Substitutions in a minibinder against V-type proton ATPase subunit G

The target was subunit G of the V-type proton ATPase from flowering plants (Mesangiospermae), possibly a single domain of it. Its binding site lay along two helical stretches, where hydrophobic side chains alternated with acidic and basic ones.

Target sequence: MDGGSRGQSGIQSLLAAEQEAQQIVNAARNAKLARLKQAKDEAEREVAEFRAQMEADYQRKLTESSGDSGANVKRLEKETDGKIQHLKTESDRISHDVVEMLLKHVTSVRC

Starting sequence of the 90-residue binder: SDWEETLKELFDNAKKIMKLIKAAIKLGNFFLIDMLEKLLEEVLDALKDFKKKVKENGPPSDQDEIKLEKKTFTSNALIEDAEAEIKKQS

The two are predicted to dock like this:
Amino acid sequence: MDGGSRGQSGIQSLLAAEQEAQQIVNAARNAKLARLKQAKDEAEREVAEFRAQMEADYQRKLTESSGDSGANVKRLEKETDGKIQHLKTESDRISHDVVEMLLKHVTSVRC
Amino acid sequence: SDWEETLKELFDNAKKIMKLIKAAIKLGNFFLIDMLEKLLEEVLDALKDFKKKVKENGPPSDQDEIKLEKKTFTSNALIEDAEAEIKKQS
């Protein structure tokens, strides 16, 4: 009869544990990939909804467009440039903050 | 890690959107300007939210990474729409 104190060396037990650990890591990786695939499918539906909403908004604006001829391209350009510059500044600030967080994460997790 | 690459791509998308807004203004395409401005705001909000979560909680969770991937995919698709529309009109 097999007993737990017979039949395996310490080396064989270590190798078996290593193989089981690898299988667990592989299973976790596969599960994450499956969740990302599902998220991609969800995102495709969200894109379709965004496209539909923008098309509906466009059609509604066409039926309401009696004021469209009053748009001043130069004024719109100035207002939009201001908004774009603000968004660019915000983007640069966020980019700097994220780089700082990445460096802090690397240096603080393992000595 | 994978989320670092995704984060970089989302920042690149923000930069692309800003260039596309300038092109849409030059074309006078108000629909495209409005669409791209809304998209840029969503991308920047996603970046802010991700930064906040990492600052508060440390390394990002799977849910945080999944949100980032979804926004990157969404913005990629809509950027392609805008690029195609600009090409048609130019």

Binder helix 3 and the beginning of helix 2 met the target between K32 and K61, while helices 1 and 2 covered the target from L76 to L102. All structures and binding outcomes here were estimated by computation, and none was measured.

The first mutant carried K70H, and the computed binding call was a loss. In helix 3, the lysine had rested against target A39 and A43 and formed salt bridges with target E42 and E46. The mutant could not be placed reliably on the target. A rigid imidazole ring may have fitted poorly against the two alanines.

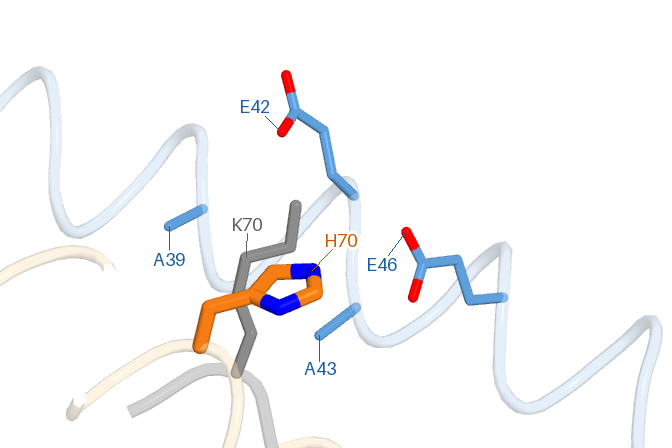
Binder K70H beside target A39, E42, A43 and E46, with the old side chain in gray, the new one in orange and target residues in blue. Only one of the repeated predictions is pictured each time, with dashes for its possible hydrogen bonds; only those that persist from model to model count as bonds in the text.

The combination of K55A, K70R and L78Y was predicted to be detrimental relative to the starting design. Binder K55 in helix 2 had no stable partner, while L78 in helix 3 had touched target V47 and F50. Arginine preserved the charge that had paired with target E42 and E46, but no dependable model of the complex emerged, and this mutant alone could not separate the three effects.

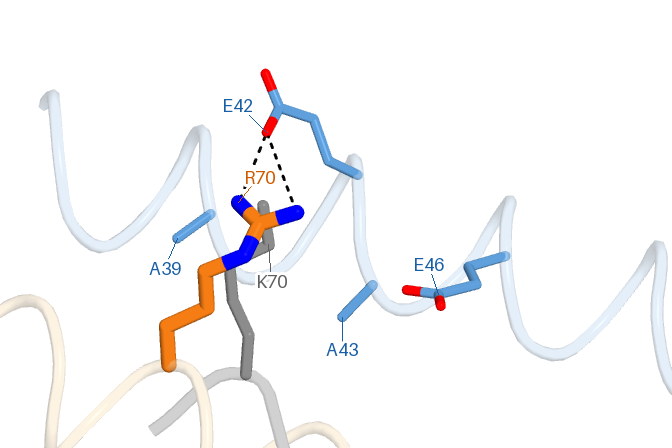
Binder K70R with target A39, E42, A43 and E46.

Predicted binding with K48E held. This helix 2 lysine had lain against target I94 and formed a salt bridge with target E90. Reversing its charge would be expected to break that pair, so the bridge may have contributed little, although the glutamate's placement was uncertain. The substitution was not kept.

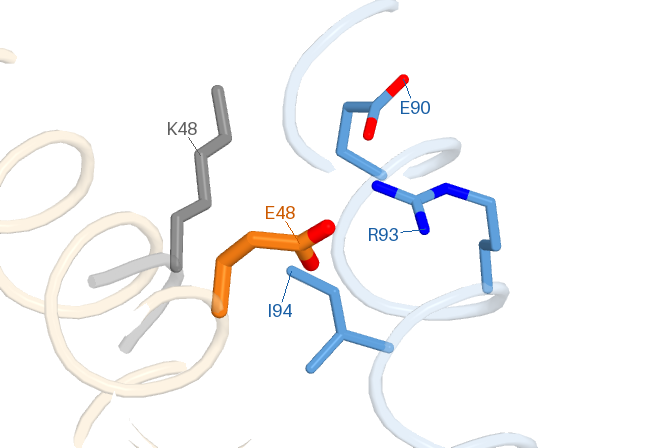
Binder K48E with target E90, R93 and I94.

When W3L, M35F and L44V were introduced, the modelled complex was about as tight as before. Neither residue at binder position 3 made a lasting contact. In helix 2, phenylalanine took over methionine's contacts with target F50 and M54, while the shorter V44 kept target L87 and exchanged target S91 and I94 for E90. Hydrophobic packing seemed to have been rearranged without net benefit, and the starting design stayed.

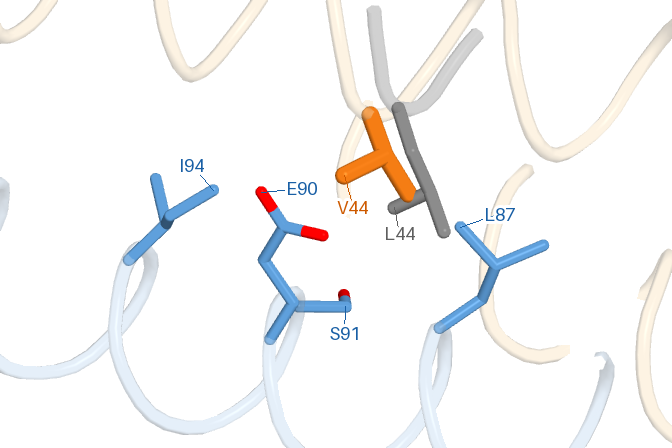
Binder L44V with target L87, E90, S91 and I94.

For L78Y alone, the computed call was a loss. Leucine had sat against the nonpolar target residues V47 and F50, and the tyrosine mutant gave no trustworthy bound structure. Its larger ring and polar hydroxyl may have been hard to accommodate there. This substitution could also have accounted for the earlier loss with K55A and K70R.

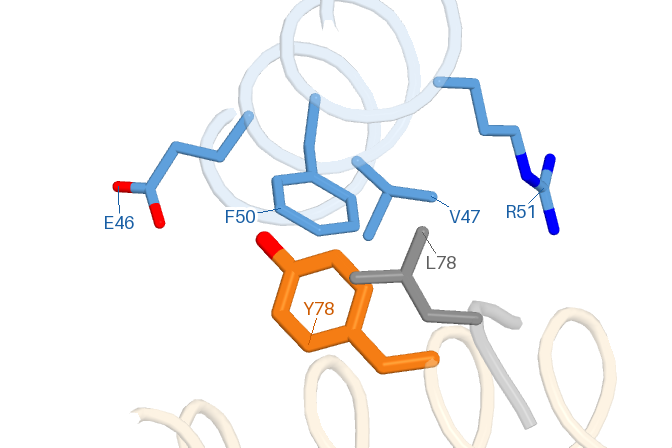
Binder L78Y with target E46, V47, F50 and R51.

Together, L40M, L47W and I66Q were predicted to be neutral and were not carried forward. The two helix 2 leucines had met target L87 and I94, respectively, and I66 in helix 3 had leaned on target R35. The new side chains could not be located with confidence, so it was unclear how the added bulk and polarity were tolerated.

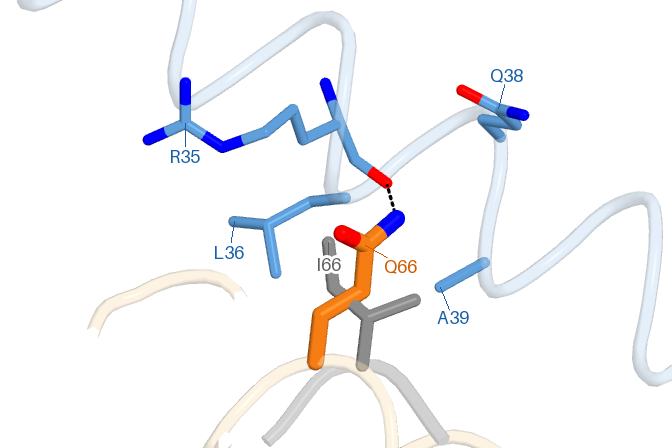
Binder I66Q with target R35, L36, Q38 and A39.

Computed binding with K55R stayed level. Neither lysine nor arginine at this helix 2 position engaged the target consistently, and the charge was unchanged, which plausibly explained the result. The starting design remained the best design so far.

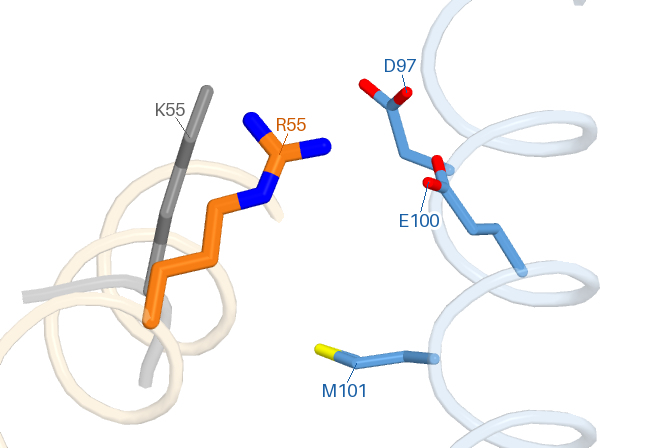
Binder K55R with target D97, E100 and M101.

When L27M and K51I were introduced, the complex was predicted to be tighter. Position 27 in helix 1 had no regular target contact with either residue. In helix 2, K51 had touched target M101 and formed a salt bridge with target D97, but it also sat near the positive charge of target R93. Isoleucine gave up the bridge, removed that repulsion and fitted against target D97, V98 and M101. Elsewhere, binder F30, E41 and E42 gained contacts with target V73, L87 and F50, respectively. Better nonpolar packing at position 51 was the likelier cause, though it was not isolated. Both substitutions were carried forward.

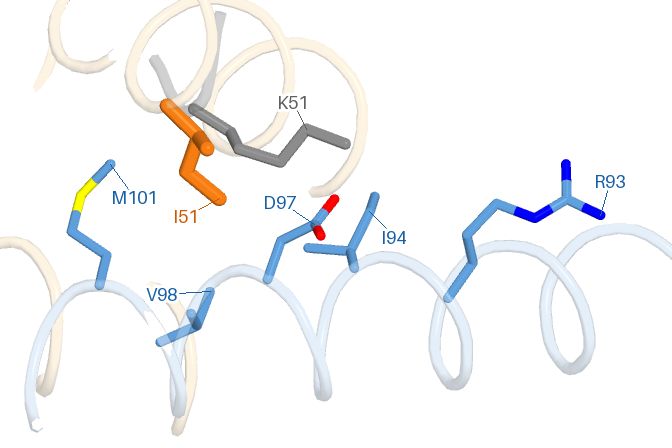
Binder K51I with target R93, I94, D97, V98 and M101.

On that background, the computed call for K70T was a gain. Threonine lost the salt bridges to target E42 and E46, but it packed against both residues as well as target A39 and A43, and it hydrogen-bonded to E42. Nearby, binder E65 switched its salt bridge from target K32 to R35. Since histidine had fared worse than lysine, the inference was that a compact polar side chain suited this shallow surface and that positive charge was dispensable. K70T joined the best design so far.

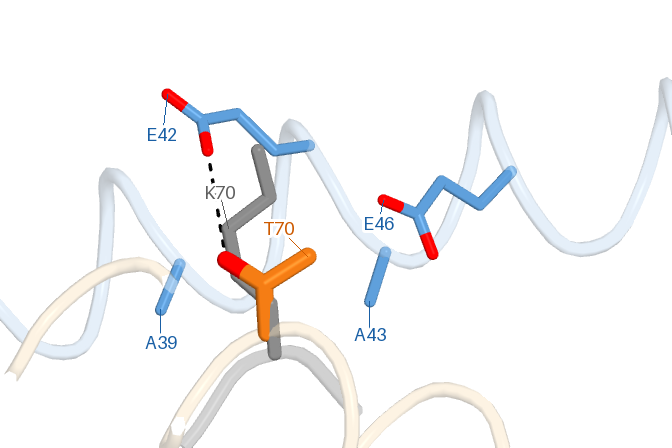
Binder K70T with target A39, E42, A43 and E46.

Relative to that design, I51V with V54W was predicted to be neutral. Valine kept isoleucine's contacts with target D97, V98 and M101. Further along helix 2, tryptophan extended the reach of position 54 from target M101 to K104 and H105, while binder F11 lost target V98. The wider coverage brought no evident advantage, and neither substitution was kept.

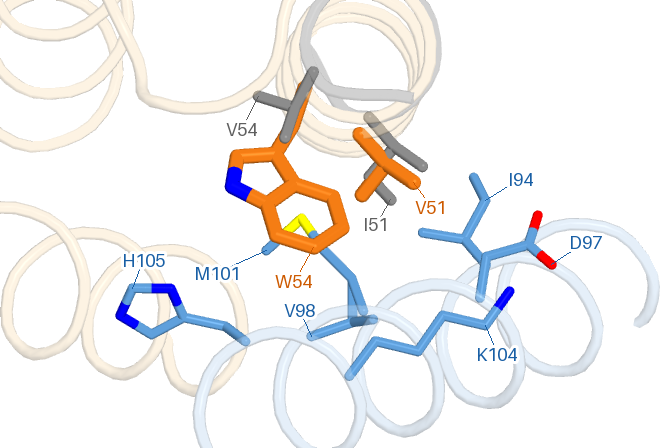
Binder I51V and V54W with target I94, D97, V98, M101, K104 and H105.

Modelled binding with L39M, L40W and I66V worsened. Binder M39 still met target F50, and V66 still met target R35, Q38 and A39. Tryptophan at position 40 kept target L87 and added K88, but its helix 2 neighbours gave ground: binder D34 lost its salt bridge to target K61, and binder E37 lost target I84 and L87. The bulky indole may have displaced this part of the helix, although it was not tested alone. The mutant was set aside.

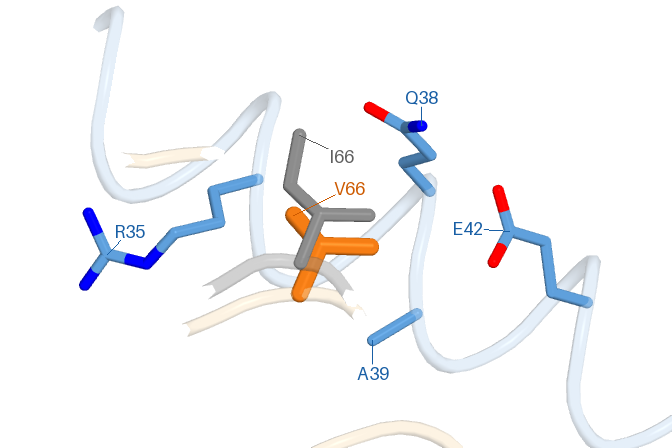
Binder I66V with target R35, Q38, A39 and E42.

When F31V and D34Q were introduced early in helix 2, predicted affinity was essentially no different. Valine reached target M54 and Y58 as phenylalanine had. Glutamine gave up aspartate's salt bridge to target K61 and its contact with target M54, and only grazed target D57. Removing a negative charge near D57 may have offset the lost bridge. The best design so far was unchanged.

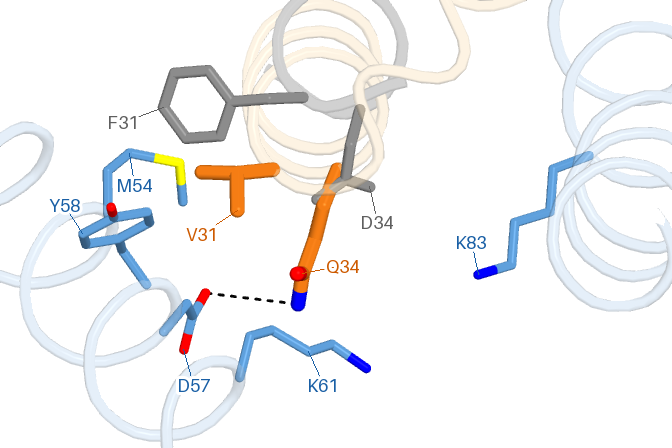
Binder F31V and D34Q with target M54, D57, Y58, K61 and K83.

The computed call for F30H was no change. Phenylalanine at the start of helix 2 had lain against target E77, which histidine only brushed. An aromatic ring on a charged side chain probably offered little hydrophobic burial to lose. Binder F30 was retained.

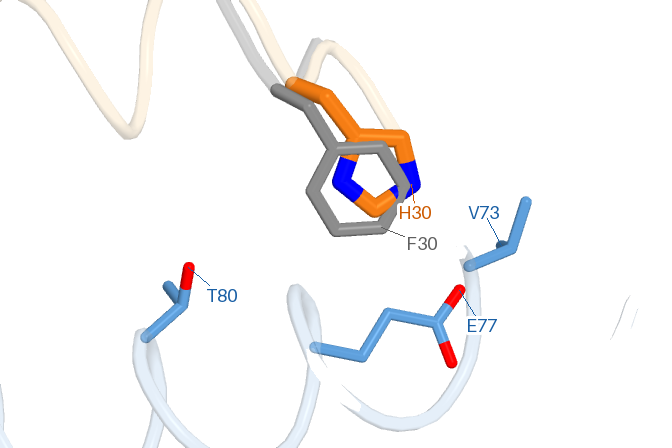
Binder F30H with target V73, E77 and T80.

The set of I25K, M27L and E41K was predicted to be beneficial relative to the best design so far. In helix 1, position 25 traded hydrophobic contact with target I84 for a salt bridge to target D81, and position 27 returned to leucine, still without a stable partner. In helix 2, K41 lay against target L87 as glutamate had. Binder F30 gained target L76 and T80 and binder F11 gained target I94, while a few contacts lapsed, including that of binder I51 with target V98. The new charge pair was a plausible contributor, but the gain could be assigned only to the set, which was carried forward whole.

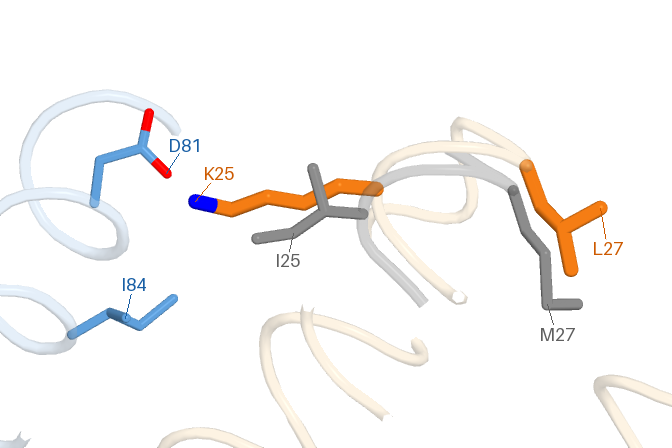
Binder I25K and M27L with target D81 and I84.

Predicted binding with D2S and K38Y worsened. Serine at the start of helix 1 lost aspartate's salt bridge to target K32 and made only glancing contact with target K32 and R35. In helix 2, tyrosine removed a positive charge close to target K61 and kept target F50, but lost target M54. Binder F30 also came away from target L76 and T80. Either the missing bridge or the altered packing could have been responsible, and both substitutions were dropped.

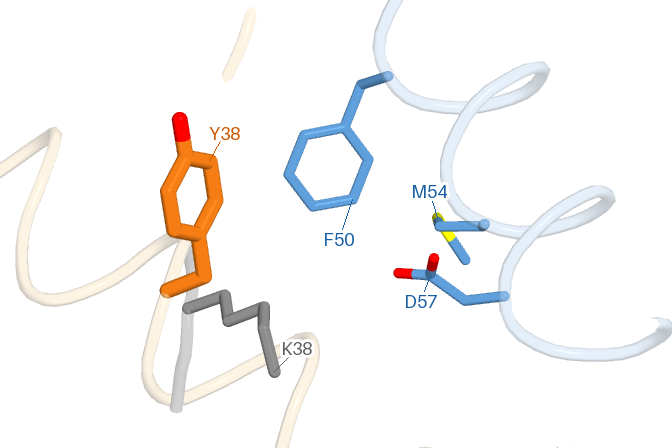
Binder K38Y with target F50, M54 and D57.

When K71G was introduced, the modelled complex was neither clearly tighter nor weaker. Glycine removed a salt bridge from helix 3 to target E46, and binder T70 and T74 also lost their packing against that glutamate, while binder L78 gained target V47. The bridge may have been worth little, or the new packing may have compensated. The substitution was not kept.

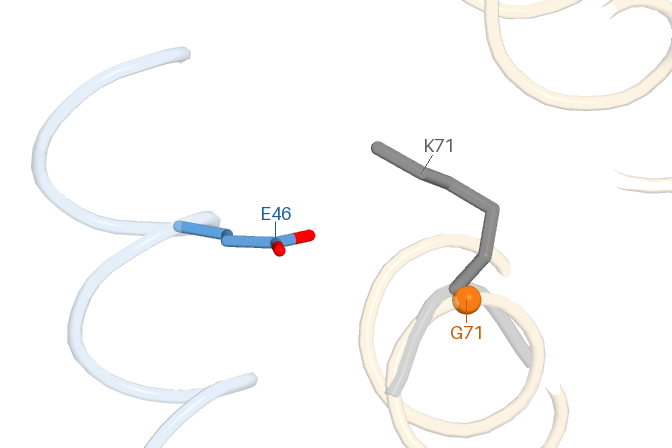
Binder K71G with target E46.

The best design overall was the mutant produced by I25K, M27L and E41K. It differed from the start by I25K, E41K, K51I and K70T, ranked far above it in predicted binding, and had a confidently modelled interface.

Final sequence: SDWEETLKELFDNAKKIMKLIKAAKKLGNFFLIDMLEKLLKEVLDALKDFIKKVKENGPPSDQDEIKLETKTFTSNALIEDAEAEIKKQS

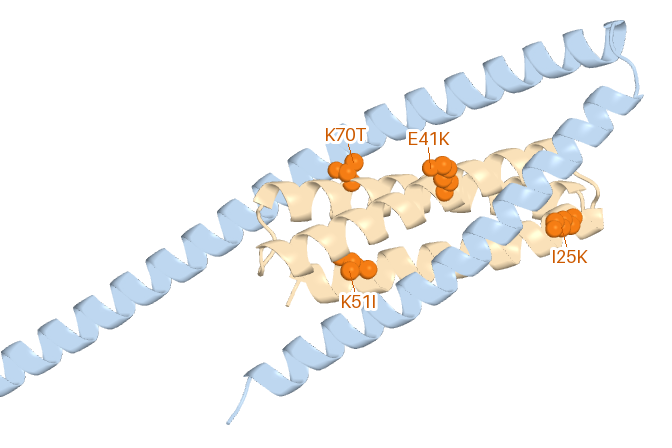
The whole final complex, with the target in pale blue, the binder in pale orange and the side chains that differ from the start as orange spheres.

The predictions favored a binder that laid nonpolar side chains along both helical stretches. On the first, binder F31, M35, L39 and L78 covered target F50, M54 and Y58, and binder F73 sat among target L36, A39, K40 and A43. On the second, binder L7, F11, I21, L40, L44, L47 and V54 followed target I84, L87, I94, V98 and M101. A branched hydrophobic residue, isoleucine or valine, appeared to suit binder position 51. The clearest single preference was for threonine at position 70, which in the final model hydrogen-bonded to the backbone of target A39.

Around this packing, the favored design paired binder K25 with target D81 and binder D2 with target K32, and carried lysine at position 41, although none of these was tested alone. Salt bridges from binder positions 34, 48 and 71 seemed dispensable. The predictions argued against histidine at position 70 and tyrosine at position 78. With less certainty, because other substitutions accompanied them, they also argued against large aromatic residues at positions 38 and 40 and against removing the acid at position 2.